An exposed β-strand edge poses a particular chemical problem: its backbone offers much the same hydrogen bonds all along its length, so a partner's side chains must help decide where to settle. Our target is TsaE, a tRNA threonylcarbamoyladenosine biosynthesis protein from Verrucomicrobiota, and our binder has 78 residues.

Target sequence: MPNAAATVALGREIGLVAKAGDVIALLGDLGAGKTTLTQGIVEGLGYEQEVTSPTFSLVQEYLGGRLEIFHFDFYRVEEEHELLDLGWDDYLDRQGVVIVEWPNLHSHLLPKHTWWLKLSHMEDGRLAEST

Starting binder: QKKKISPYVLILRRPPDDDDDVTVEEIERRFDEFEKFILSSSSSSVVSVDDDGDVISASTFIFNGYFFLLIRVIKLLQ

Structure prediction before any mutation:
């Protein structure tokens, strides 16, 4: 991901304004960019430890910031009941911030108040600067 | 001269009276339509300046009945 610092900065602004009960679904085909954006969101919520995608654990909790954060990755979830068995409904009710990677795989589980985020890139010109 | 790829975030929220089931295909389509629209636009407002002095810009839109927010980092030239 070119410009990871900018991606973190964008996530930080999102985390600064996130409210209890928010659900944030991350779209986009950017490889590690989703996790980098999530790092920013978590930092904006006041959590300063490194974030990794919970691809195999399916969910990771981040505690100690302004709000509890429940980070899900739907990529390896084969059946919807796996999420329900993990307590998906209970996580929604805990009034933290739910962040979902790969939401397309079980999108009907997402509530109507979900914030859909797409991380994209644009090419811009940058002139070489002299000092 | 060096071209640089800059990230931006598009945020979409469904209107509260929308009773239809969510499909990611529809969400993606609405993002694509909006993205084409904003690439021809020049609107912006400044919401913050980060530690490096870069400008964080956020712009709000109502587009085809949906709420959209565009957030991007504007690098200041030295």
């Amino acid at each position: 991901m070119p410009n990871a610092a900018a991606t973190v900065a964008l996530g930080r602004e999102i985390g600064l304004v996130a409210k209890a009960g928010d659900v944030i679904a991350l779209l986009g085909d950017l490889g590690a960019g989703k996790t980098t954006l999530t790092q920013g969101i978590v930092e904006g919520l006041g959590y300063e430890q490194e974030v990794t995608s919970p691809t195999f654990s399916l969910v990771q909790e981040y505690l100690g910031g302004r709000l509890e954060i429940f980070h899900f990755d739907f990529y390896r979830v084969e059946e919807e009941h796996e999420l329900l068995d993990l307590g998906w409904d209970d996580y929604l009710d805990r009034q933290g911030v739910v962040i979902v990677e790969w939401p397309n795989l079980h999108s009907h589980l997402l509530p109507k108040h979900t914030w859909w985020l797409k991380l994209s890139h644009m090419e811009d010109g940058r002139l070489a600067e002299s000092t | 001269q060096k071209k640089k790829i800059s990230p931006y975030v598009l945020i979409l929220r469904r209107p509260p009276d929308d009773d239809d089931d969510v499909t990611v295909e529809e969400i993606e389509r609405r993002f694509d339509e909006f993205e084409k629209f904003i690439l021809s636009s020049s609107s912006s407002s400044v919401v913050s300046v980060d530690d490096d002095g870069d400008v964080i810009s956020a712009s709000t839109f109502i587009f085809n009945g949906y709420f959209f927010l565009l957030i991007r980092v504007i690098k200041l030239l030295q």

All structures and outcomes here are model predictions, and none comes from an experiment.

The binder's first strand pairs with the target strand running from W115 to E123. Its helix covers target W116 and K118, while its other strands face the target helix bearing A6, L10 and E13. Each round mutates the best design so far, called the reference. Residues belong to the binder unless marked as the target's.

Round 1 is L10T+I11L. L10 makes a backbone hydrogen bond with target K118, and I11 packs against target I14, W115 and L117. In a word, the prediction is better, and this becomes the reference. T10 keeps the backbone bond, L11 retains target W115 and L117, and V9 gains target L119. Threonine favors strands and may steady the pairing, though the two mutations cannot be separated.

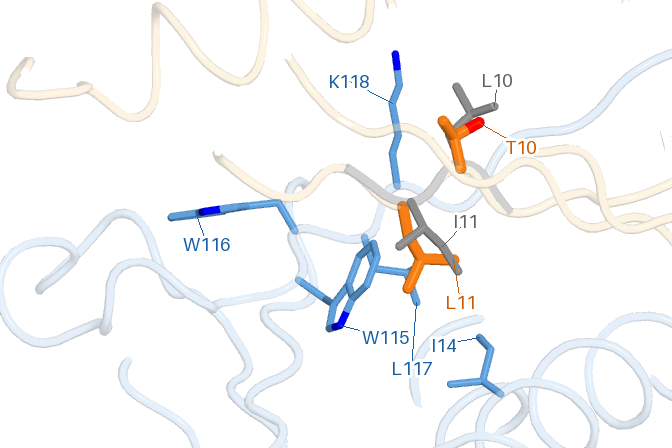
L10T+I11L near target W115, L117 and K118, with old side chains gray, new ones orange and target residues blue. Here and below, any dashes link polar atoms that lie close in one sampled model; some don't hold up in repeat predictions, and the text doesn't count them.

Round 2 is L12F+R13M+L70V. L12 pairs with and packs against target W116, R13 lies against target H113 and W115 while hydrogen-bonding to the former's backbone, and L70 has no stable contact. The predicted verdict is strongly unfavorable. The binder shifts: M13 now pairs with target W116, and P7 replaces S6 opposite target M122. The strand has apparently slipped by one residue, out of its original register.

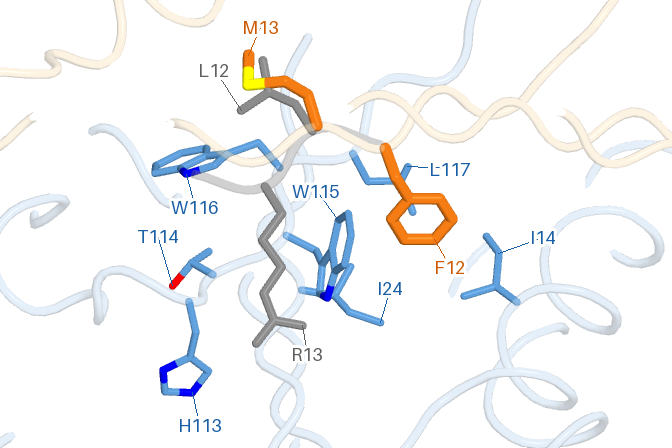
L12F+R13M near target I14, H113, W115, W116 and L117.

Round 3 tries R13M+I27L+F67H+R72H. Besides R13's contacts, I27 rests on target W116, F67 rests on target W115, and R72 grazes target L10 and M122. Binding drops sharply, per the model. L27 and H67 keep their partners, but the same slip appears. The shared mutation is R13M, suggesting that arginine helps fix the register.

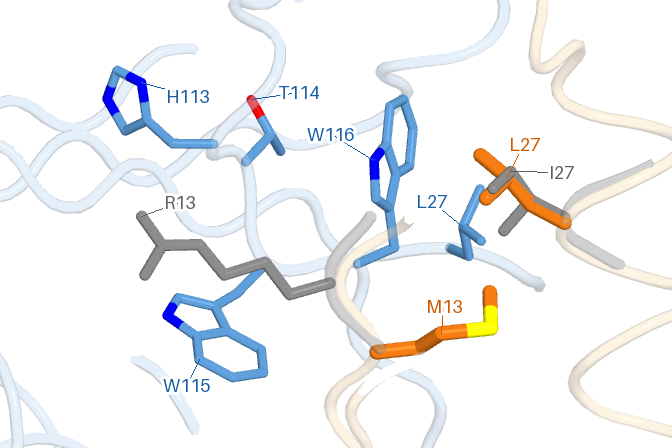
R13M+I27L near target L27, H113, W115 and W116.

Round 4 is I5M+V24I. I5 lies against target H121, and V24 against target N104 and W116. With these applied, predicted binding is roughly maintained, and the reference stays. M5 additionally reaches target M122 and E123, and I24 reaches target L27 and S107. Extra contact does not automatically help.

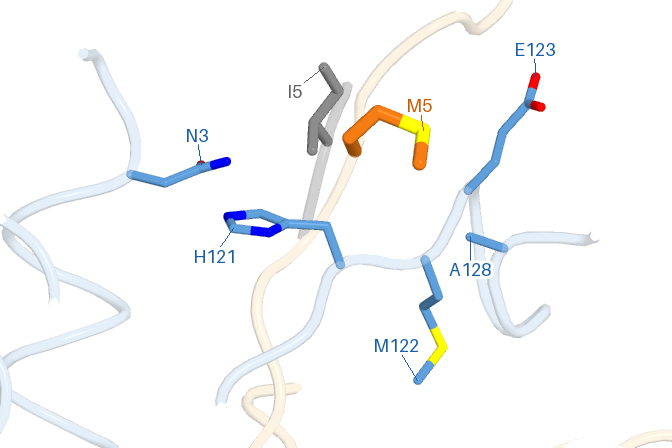
I5M near target N3, H121, M122 and E123.

Round 5 is S6K+R13W+D19V. S6 pairs with target M122, R13 sits on target H113 and W115, and D19 brushes target K112. The prediction, in short, is far worse. The model cannot place the binder reliably, so there are no new contacts to read. Losing R13 is a plausible cause, though it is not isolated.

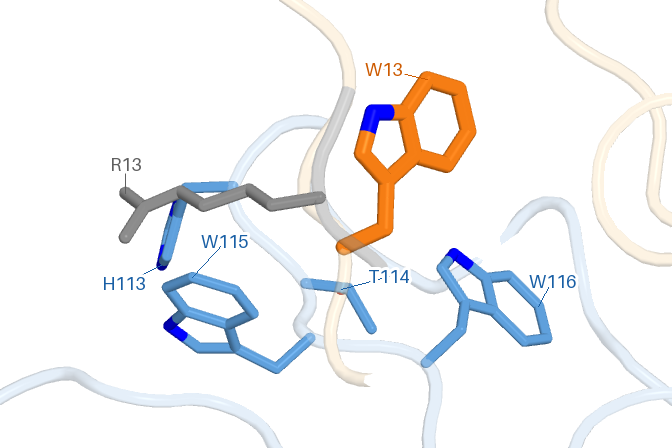
R13W, laid onto the reference pose, near target H113, W115 and W116.

Round 6 is I5V+R13Y+D18S+D52R. I5 touches target H121, R13 holds its usual site, D18 skims target K112, and D52 forms a salt bridge with target R12. The computed verdict is unfavorable. The strand slips again, pairing Y13 with target W116, and V5 and S18 have no lasting contacts. R52 also puts positive charge beside target R12, probably trading attraction for repulsion.

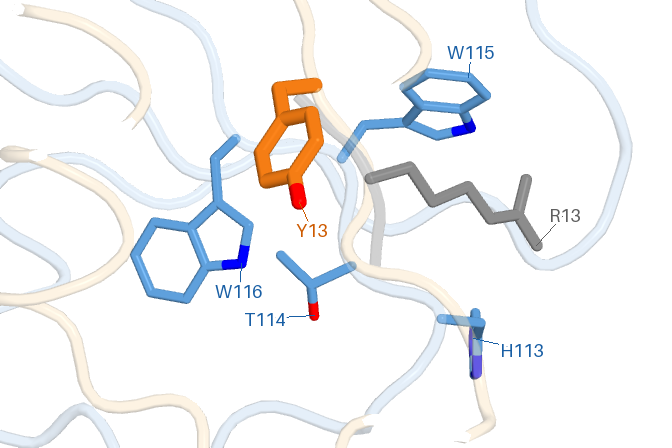
R13Y near target H113, W115 and W116.

Round 7 tries K3H+V24Y+L39H. K3 touches target E123, V24 touches target N104 and W116, and L39 has no regular partner. Binding holds about steady, per the model, and the reference is unchanged. H3 keeps its contact, Y24 adds target L27, and H39 finds target L127. Position 24 seems to have room for larger side chains without rewarding them.

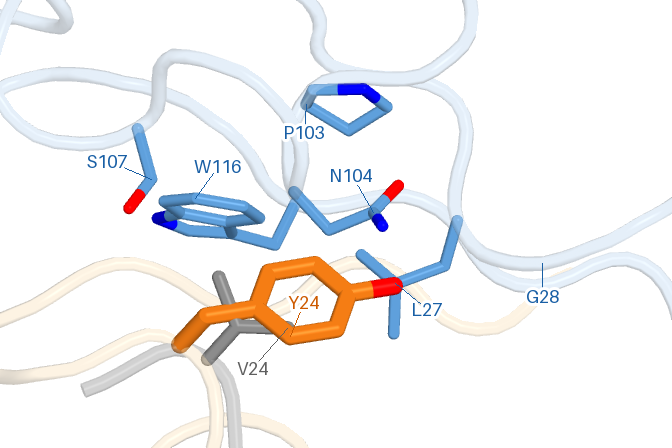
V24Y near target L27, N104 and W116.

Round 8 is K4R+S6L+F31I+D51A. K4 and S6 pair with target D124 and M122 respectively, F31 packs against target L27, W116, L117 and K118, and D51 has no stable contact. With these applied, predicted binding is enhanced, and all four are carried forward. Both backbone pairings survive, L6 now lies against target D124, and I31 keeps only target K118. Leucine may shield the paired backbone from water, but the contacts do not clearly explain the gain.

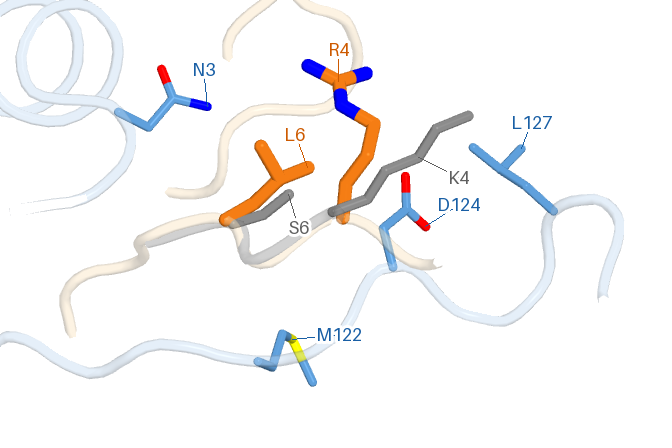
K4R+S6L near target M122 and D124.

Round 9 is K3L+A51K+D54F. K3 forms a salt bridge with target E123, A51 has no steady partner, and D54 only grazes target A9. In a word, the prediction is better, giving a new reference. L3 gives up the bridge and K51 sits near the like-charged target R12, but F54 spreads over target A5, A6 and A9. Alanines leave a flat, nonpolar patch on a helix, so covering them with a ring is the likeliest benefit, although it is never tested alone.

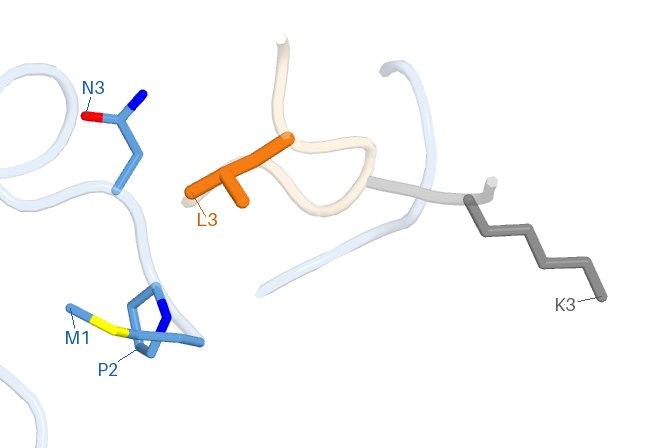
K3L, with the old binder laid onto the new pose, near target M1, P2 and N3.

Round 10 is I5L+L12A. I5 rests on target H121, and L12 pairs with target W116. The predicted verdict is neutral, so the reference stands. L5 turns to target N3 and E123, while A12 keeps the backbone bond. Position 12 seems to contribute mainly through its backbone.

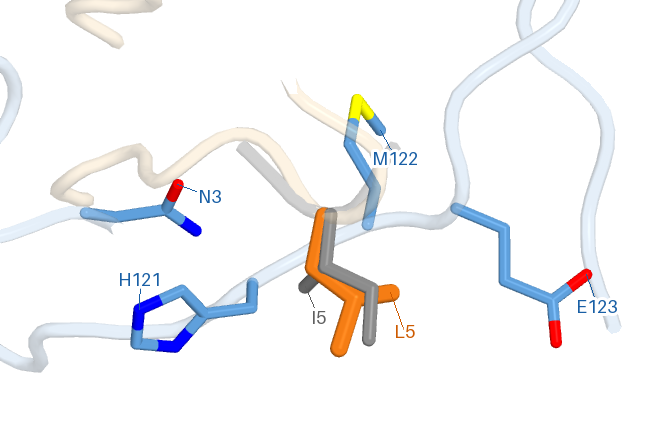
I5L near target N3, H121 and E123.

Round 11 tries L6Y+P7N+T10V+R72I. L6 and T10 pair with target M122 and K118, P7 packs against target A6 and L10, and R72 lightly touches target L10 and M122. Binding drops, per the model. Both pairings persist, and N7 hydrogen-bonds to target N3, T7 and H121, but loses target L10. I5 and Y8 also leave target H121. The new polar bonds may not repay the cost of shedding water and losing packing.

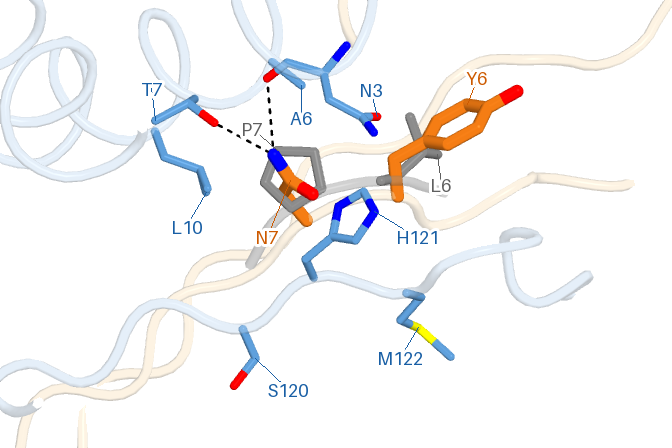
L6Y+P7N near target N3, A6, T7, L10, H121 and M122.

Round 12 is L11Q+D19Q. L11 packs against target W115 and L117, and D19 forms a salt bridge with target K112. With these applied, predicted binding is greatly reduced. Q11 keeps the same neighbors but brings a polar amide into a hydrophobic site, and both Q19 and D18 lose their bonds to target K112. Either change could account for the drop.

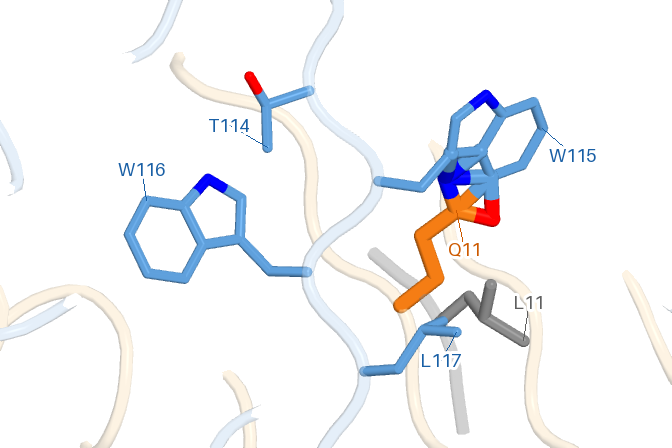
L11Q near target W115 and L117.

Round 13 is T10G+R14T. T10 pairs with target K118, and R14 brushes target K112. Summed up, the prediction is far worse. G10 keeps the backbone bond, but V9 loses target L119 and D19 loses its salt bridge. Glycine is flexible and a poor strand former, so it may loosen the middle of the pairing, though R14T could also contribute.

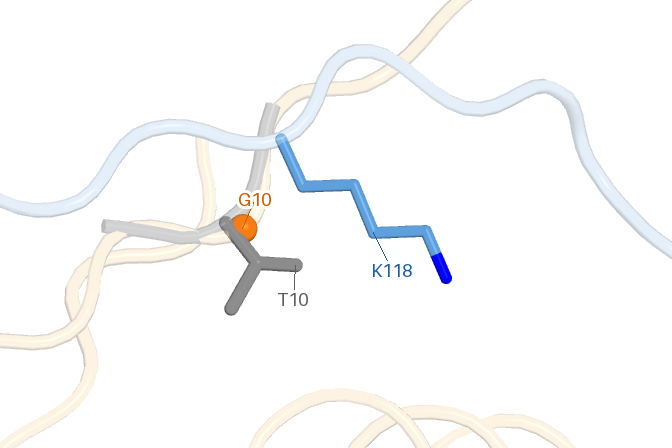
T10G near target K118.

Round 14 is E35Q+I56L. E35 forms a salt bridge with target K118, and I56 rests on target E13. The computed verdict is neutral, and neither is kept. Q35 hydrogen-bonds to target S120 instead, and L56 adds target A9. The bridge looks replaceable, perhaps because D32 also faces that lysine.

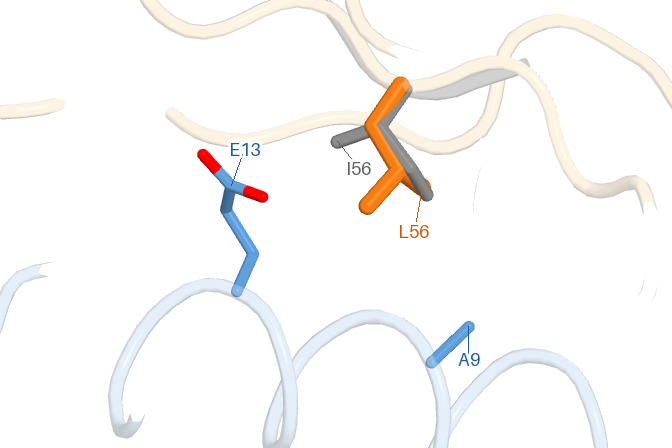
I56L near target A9 and E13.

Round 15 tries P7L+R13Y. P7 sits against target A6 and L10, and R13 against target H113 and W115. Binding drops steeply, per the model. The binder shifts, with Y13 pairing to target W116 and L7 to target R126, while L6 and Y8 lose their backbone partners. Proline lacks a backbone NH, so it may discourage alternative pairings like this one, although R13Y is present too.

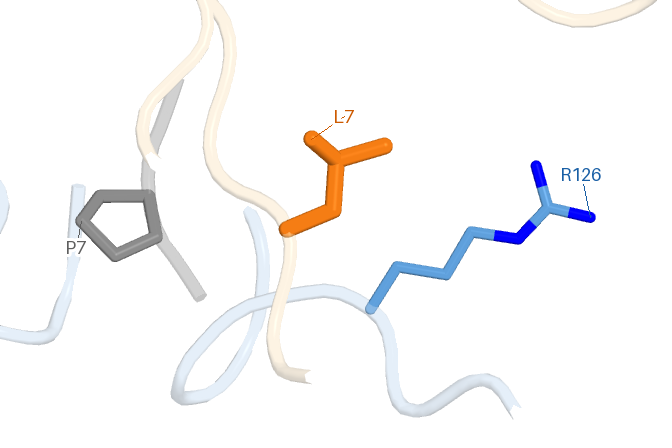
P7L, with the old binder laid onto the new pose, near target R126.

Round 16 is V9W+T10D+S48R+I71W. V9 nestles against target L37, L117 and L119, T10 pairs with target K118, S48 grazes target E13, and I71 packs against target L10 and E13. With these applied, predicted binding is greatly reduced, and no dependable pose emerges. The tryptophans probably overfill a tight space, and aspartate is poorly suited to strands.

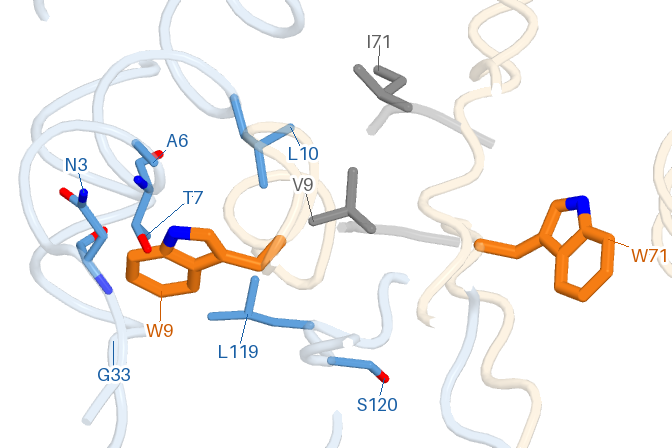
V9W+I71W, laid onto the reference pose, near target A6, T7, L10 and L119.

The best design comes from round 9 and carries K3L+K4R+S6L+L10T+I11L+F31I+D51K+D54F. It is predicted to be far better than the start, with a confidently modelled interface.

Final binder: QKLRILPYVTLLRRPPDDDDDVTVEEIERRIDEFEKFILSSSSSSVVSVDKDGFVISASTFIFNGYFFLLIRVIKLLQ

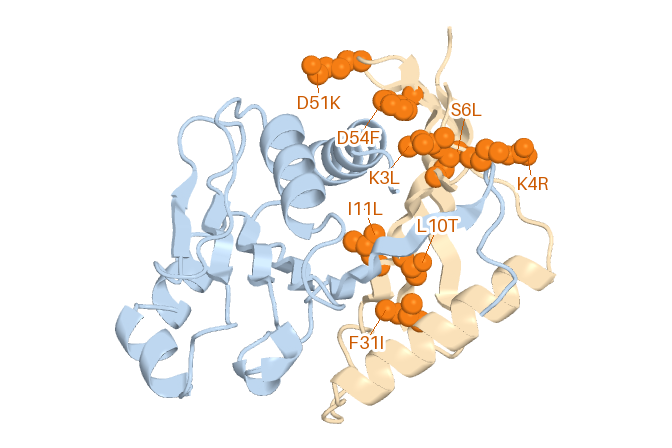
The final complex, with the target pale blue, the binder pale orange and side chains that differ from the start as orange spheres.

What does this target want? The predictions favor a strand held in register, with positions 4, 6, 8, 10 and 12 pairing to target D124, M122, S120, K118 and W116. On the intervening positions they favor proline at 7, compact hydrophobic side chains at 9 and 11, and arginine at 13, whose replacement always accompanies a worse outcome. Threonine suits position 10.

Around that strand, they favor an aromatic ring at 54 over the target's alanines, aliphatic residues at 71 and 73 against its helix, and acids at 19, 32 and 52 facing target K112, K118 and R12. Position 24 tolerates larger side chains, 12 tolerates alanine, and 35 tolerates glutamine. The predictions argue against glycine or aspartate at 10, polar groups at 7 or 11, and tryptophan at 9 and 71. Because mutations always come in groups, each of these preferences remains an inference.